# Substitutions in a minibinder against an iron-molybdenum cofactor biosynthesis protein

Target, a dinitrogenase iron-molybdenum cofactor biosynthesis domain-containing protein from Heliobacteriaceae: MSILAIPVEGAQVCDHFGHSKSFAFIRLEDGKIVNQEILPTPTMQNRHEEFPLWFSSKQVDAVIVVRIGGGVYKTLKQKGMEIFKTSPASLEEAVQRFVQNTLDKVQEDELVSCGHKHH

Starting binder, 74 residues: NPPSYPIDYARLNRAIRRQEEMLRGYNGSPEFLREMRADFAAALQRAPNHRGLQRLLRALDRAIARAERAERRQ

Predicted structure:
Amino acid sequence: MSILAIPVEGAQVCDHFGHSKSFAFIRLEDGKIVNQEILPTPTMQNRHEEFPLWFSSKQVDAVIVVRIGGGVYKTLKQKGMEIFKTSPASLEEAVQRFVQNTLDKVQEDELVSCGHKHH
Amino acid sequence: NPPSYPIDYARLNRAIRRQEEMLRGYNGSPEFLREMRADFAAALQRAPNHRGLQRLLRALDRAIARAERAERRQ
């Protein structure tokens, strides 16, 4: 069983992780969605500290992103969450790519070498 | 909608421990703490005799009260 956190805007994965207005929390059992919640992102004073705290309260195992900043990447990894990268996709497509194990994990060195937003 | 899936107590107990640890160092807003509290309050309604959840909710209420006092000082 896995619980995913995915930044969303409408039916699409939002490519601005730290500024996403909403997150989908997806519970998977045996490759099937058994629960889905879309929740507004809480107001945050320190995203690097508060995203891991919020995701831990949701029991998140993995995060799916288009892009993510290096600071929040590090704090999520420190709390034992895995971070997967997708090309732009709908929420439904991103979940299916995760289930089919076709997503690559984000590596720390690609955050240094890429033109990612740093927030 | 209440969830139809059974409670995974091993995951819940891990989440409680992580939240207790993080709360010791968290120095943020009472509004953010209330958002987290809502999830554990819902879990307690499904498992009302769970001592770990009861303890965590008391810790969250204390953290919220401290955060509210600190906010008024600023």

The site centers on the target's helical stretch from E49 to K58, flanked by target P42, M44, Q59, D61 and K79. The binder meets it mainly with helices 1 and 2. All structures and outcomes here are computed predictions, not measurements.

Each candidate is made from, and compared with, the working design, meaning the best so far. Residues belong to the binder unless marked as the target's.

## Helix 2 and its neighbors

The first candidate is N27E+E35Q. Loop residue N27 grazes target E49, and E35 in helix 2 rests on target P42. The modelled interface is essentially unchanged. Both contacts persist, suggesting that neither depends on charge.

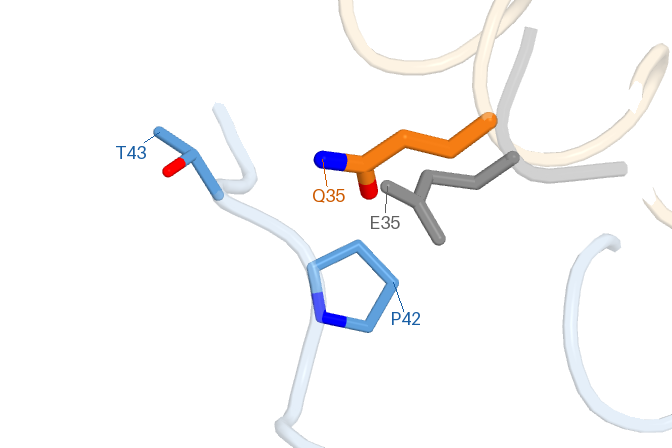
E35Q beside target P42 and T43, with the old side chain gray, the new one orange and target residues blue. Here and below, any dashes link polar atoms that lie close in one sampled model; the discussion ignores those that don't recur across predictions.

In Q19A+F32W, Q19 of helix 1 starts out touching target S57 and hydrogen-bonding to the target L53 backbone, while F32 of helix 2 nestles among target P42, M44, E50, L53 and W54. The modelled interface deteriorates sharply, and no reliable binding mode emerges. Tryptophan may overfill this largely hydrophobic pocket, though alanine also removes the Q19 hydrogen bond.

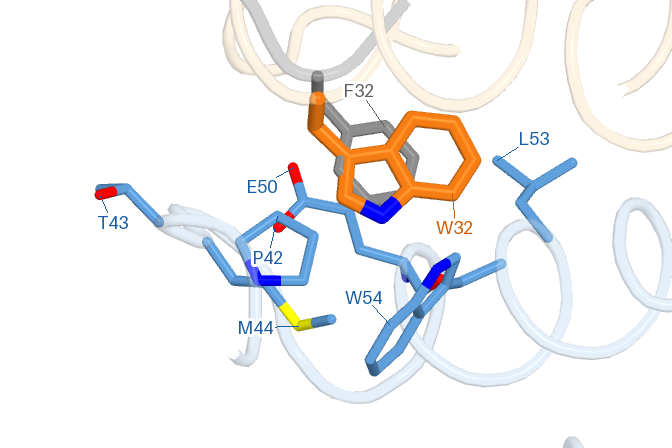
F32W among target P42, T43, M44, E50, L53 and W54.

M36Q replaces a helix 2 methionine lying against target L53 and S57. The modelled interface holds about level. Glutamine keeps both contacts, and hydrogen bonds appear from R18 to the target K79 backbone and from Q19 to target S56 and the S57 backbone. A flexible side chain of similar length seems sufficient.

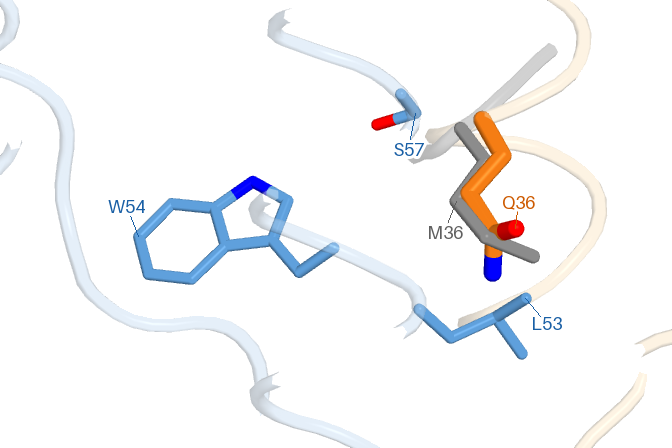
M36Q with target L53, W54 and S57.

F32A+F40I shrinks the pocket residue and changes a second helix 2 ring, which leans on target S57. The modelled interface deteriorates severely, leaving the binder's placement uncertain. Alanine probably leaves the pocket empty, but F40I may contribute.

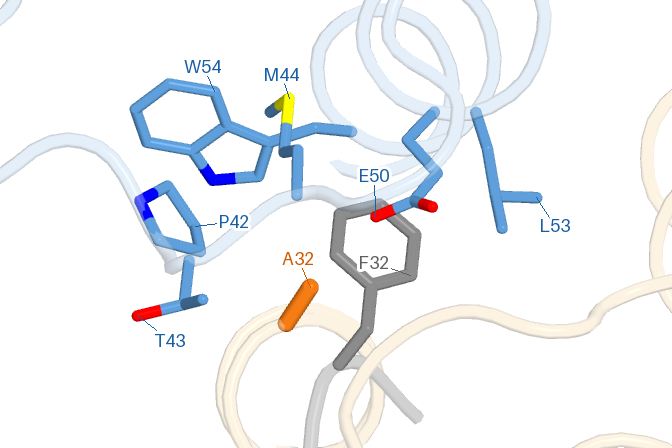
F32A with target P42, T43, M44, E50, L53 and W54.

L12Q+F32N puts amides in the same pocket and at helix 1 residue L12, which only brushes target Q59. A large deterioration of the modelled interface follows, with no dependable pose. Small, polar asparagine is likely a poor substitute for a buried ring, although its effect is not isolated.

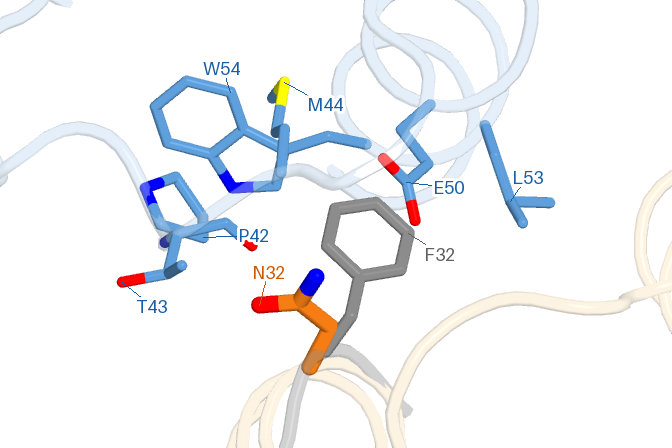
F32N, overlaid on the earlier pose, with target P42, T43, M44, E50, L53 and W54.

## The periphery and helix 1

R11D+D39I alters two salt bridges. R11 in helix 1 pairs with target D61, touches target M1 and I3, and hydrogen-bonds to the target Q59 backbone. D39 in helix 2 pairs with target K58. The modelled interface deteriorates greatly, and the binder finds no convincing position. Aspartate would plausibly repel target D61, while isoleucine cannot make polar side-chain bonds.

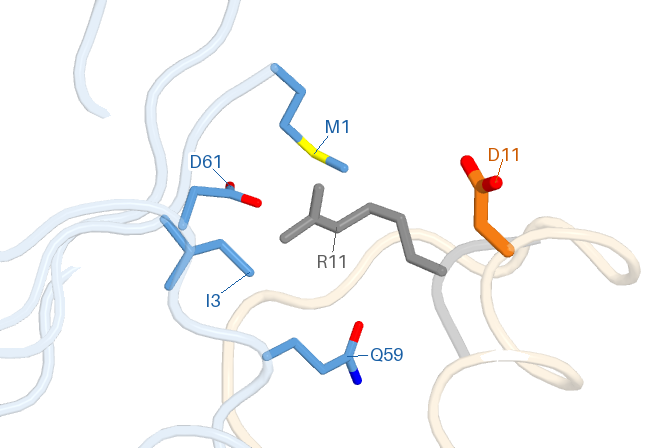
R11D, overlaid on the earlier pose, with target M1, I3, Q59 and D61.

Y5F+M36F changes a loop tyrosine lying on target strand residues R27 and N35, and the methionine over target L53 and S57. The modelled interface deteriorates. F5 no longer reaches target N35, whereas F36 keeps both partners. Either the missing hydroxyl or the stiffer, bulkier residue at 36 could be responsible.

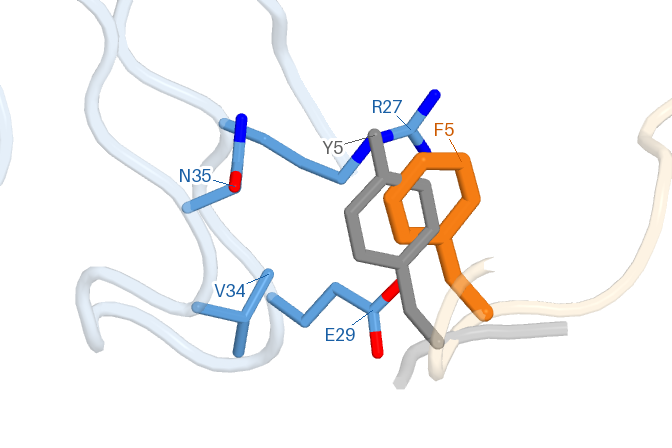
Y5F with target R27, E29, V34 and N35.

M22L+R73A involves M22 of helix 1, set against target P52, L53 and K79, and R73 of helix 3, which has no lasting target contact. The modelled interface improves, and this becomes the working design. L22 keeps the same partners. R14 gains a salt bridge to target D61, the A15 backbone hydrogen-bonds to target S56, and R18 bonds to the target V60 backbone. Less flexible leucine may seat the helix better, though R73A could share the credit.

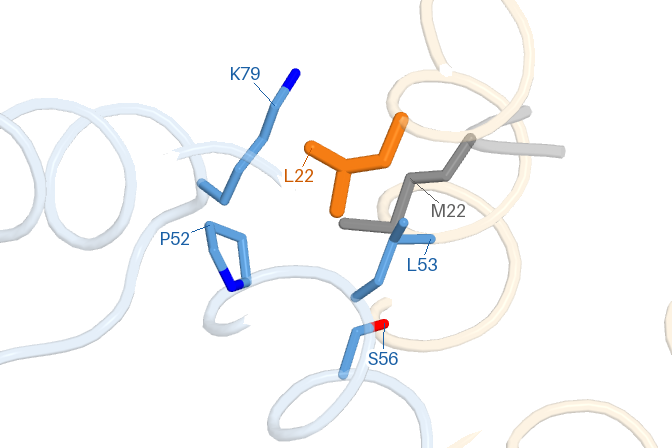
M22L with target P52, L53, S56 and K79.

## Charged contacts and helix 3

D39Q replaces an aspartate that now hydrogen-bonds to target S57 as well as pairing with target K58. Here the modelled interface deteriorates. Glutamine touches both and hydrogen-bonds to the lysine, but loses the salt bridge and the bond to the serine. Its extra length may misplace the polar group.

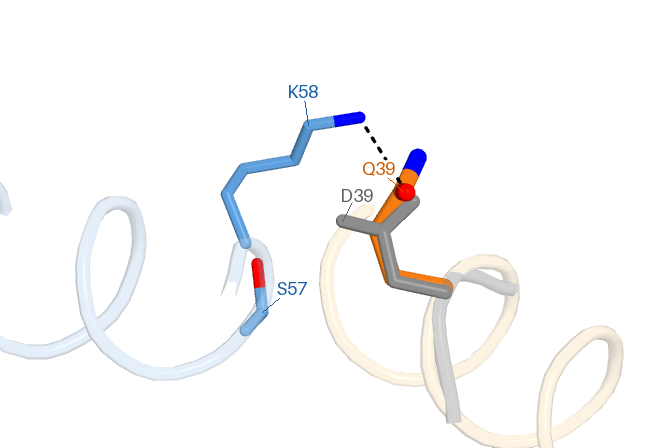
D39Q with target S57 and K58.

E21D+G25H modifies helix 1, where E21 forms a salt bridge with target K79 and G25 skims target E49. Little changes in the modelled interface. Aspartate keeps the bridge, presumably because the lysine can adjust, and histidine remains marginal to the site.

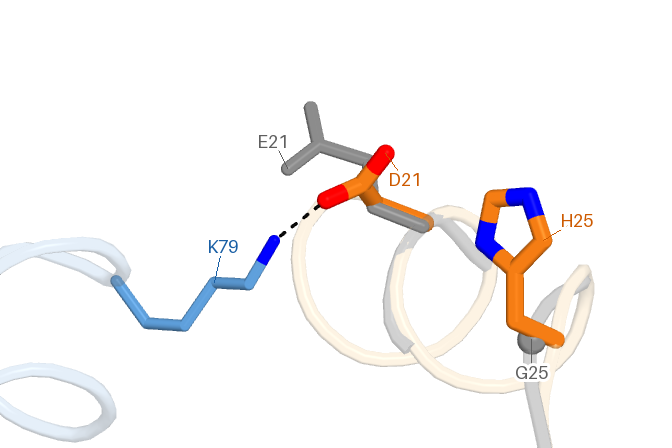
E21D and G25H, with target K79.

L56V shortens a helix 3 residue that makes no persistent contact with the target. The modelled interface improves, and the substitution is carried forward. Valine also stays clear of the target, and Q19 loses its hydrogen bond to the target L53 backbone. The contacts do not explain the gain.

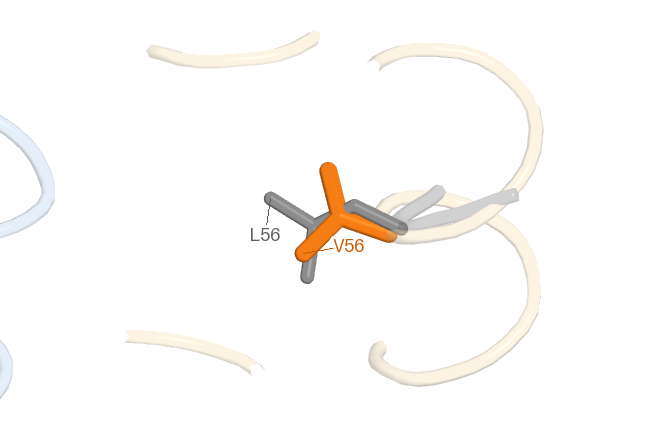
L56V, with no target residue near enough to draw.

R14K+D39K puts lysine in place of the helix 1 arginine paired with target D61 and the aspartate bonded to target S57 and K58. The modelled interface deteriorates sharply. K14 loses its bridge and merely grazes target G80, while R11 shifts its backbone hydrogen bond from target M1 to target Q59. K39 drops the serine bond and brings positive charge close to target K58. Repulsion and lost pairings probably both matter.

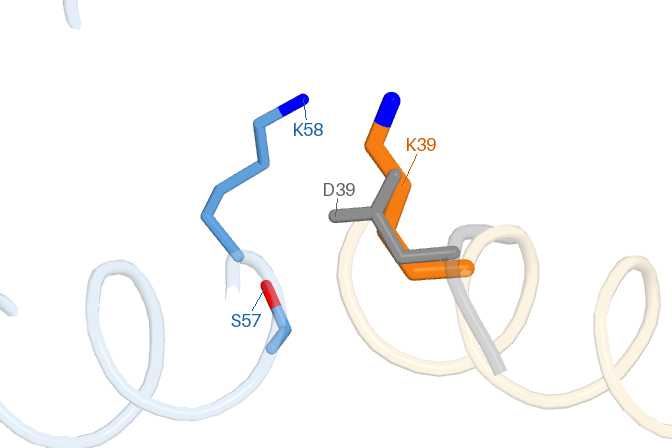
D39K with target S57 and K58.

## The face around target L53 and S57

L22F+S29P changes the leucine on target P52, L53 and K79, and a loop serine in faint contact with target Q45. The modelled interface deteriorates so far that no pose is trustworthy. The ring may crowd a space suited to aliphatic chains, or proline may distort the loop.

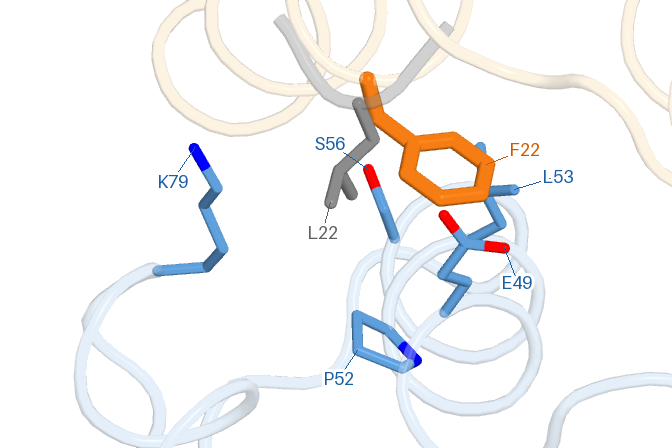
L22F, overlaid on the earlier pose, with target E49, P52, L53, S56 and K79.

Q19M+D39N replaces a glutamine now hydrogen-bonded to target S56 and the S57 backbone, along with the aspartate bonded to target S57 and K58. The modelled interface improves, giving a new working design. M19 lies across target L53 and S57, M36 regains target L53, and N39 keeps the serine hydrogen bond without the salt bridge. The A15 bond to target S56 and the contact of Y26 with target E49 disappear. Added hydrophobic packing may outweigh the polar losses, though neither substitution is tested alone.

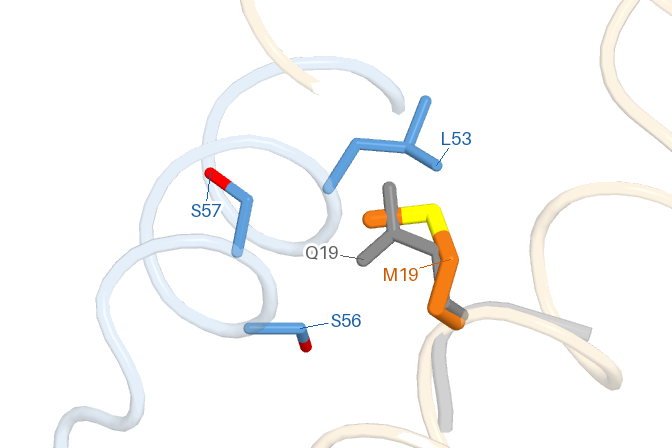
Q19M with target L53, S56 and S57.

L23F+F32Y enlarges a helix 1 leucine at the edge of target L53 and adds a hydroxyl to the ring in the pocket. The deterioration of the modelled interface is large. F23 settles on target L53, and Y32 hydrogen-bonds to the target backbone at E50 and W54 but no longer packs against the tryptophan. Those bonds may not repay burying a hydroxyl, or F23 may crowd the helices.

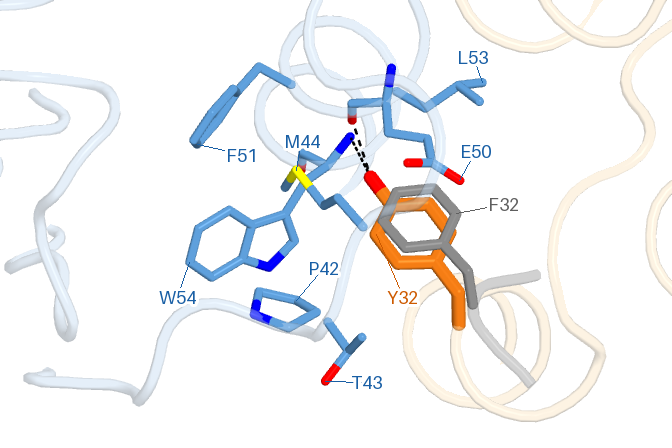
F32Y with target P42, T43, M44, E50, F51, L53 and W54.

N39A+F40W changes two residues touching target S57, with N39 also hydrogen-bonded to it. The modelled interface deteriorates. A39 keeps only the packing, W40 takes over the hydrogen bond, and M19 loses contact with the serine. The larger ring may disturb nearby packing, and its bond may be a poor replacement for the asparagine's.

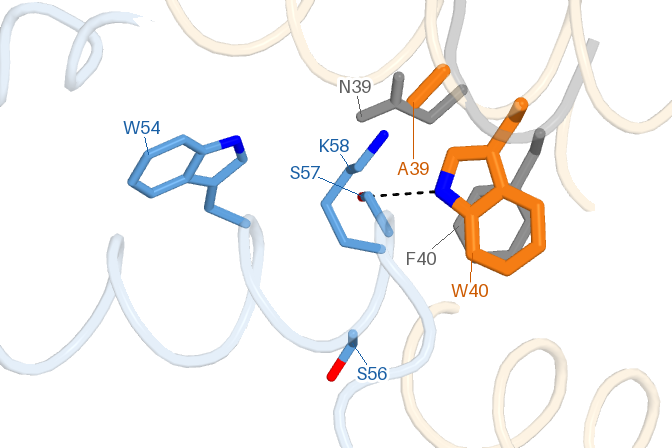
F40W and N39A with target W54, S56, S57 and K58.

## What the target favors

The best design carries Q19M+M22L+D39N+L56V+R73A. Its modelled interface is confidently predicted and greatly improved over the start.

Final sequence: NPPSYPIDYARLNRAIRRMEELLRGYNGSPEFLREMRANFAAALQRAPNHRGLQRVLRALDRAIARAERAERAQ

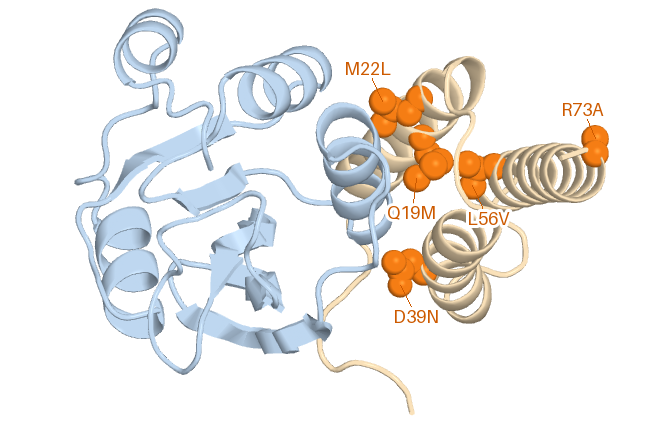
The final complex, with the target pale blue, the binder pale orange and side chains differing from the start as orange spheres.

The predictions favor a hydrophobic center over target L53, built from M19, L22, Y26, F32 and M36, with Y26 also hydrogen-bonded to target E50. Phenylalanine appears best suited to the pocket at 32: every candidate replacing it deteriorates sharply, though each carries a second substitution. Positions 19 and 22 favor medium-sized aliphatic chains, and 36 accepts methionine or glutamine.

At the rim, the predictions favor arginines at 11 and 14 facing target D61, R18 reaching the backbone of target V60 and K79, an acid at 21 for target K79, and tyrosine at 5 on the target's strands. Position 39 appears to need a short side chain that hydrogen-bonds to target S57, with negative charge optional. Positions 25, 27 and 35 tolerate the changes tried.

On the evidence of paired substitutions, the predictions argue against like charges facing target K58 or D61, and against added aromatic bulk at 22, 23, 32, 36 or 40.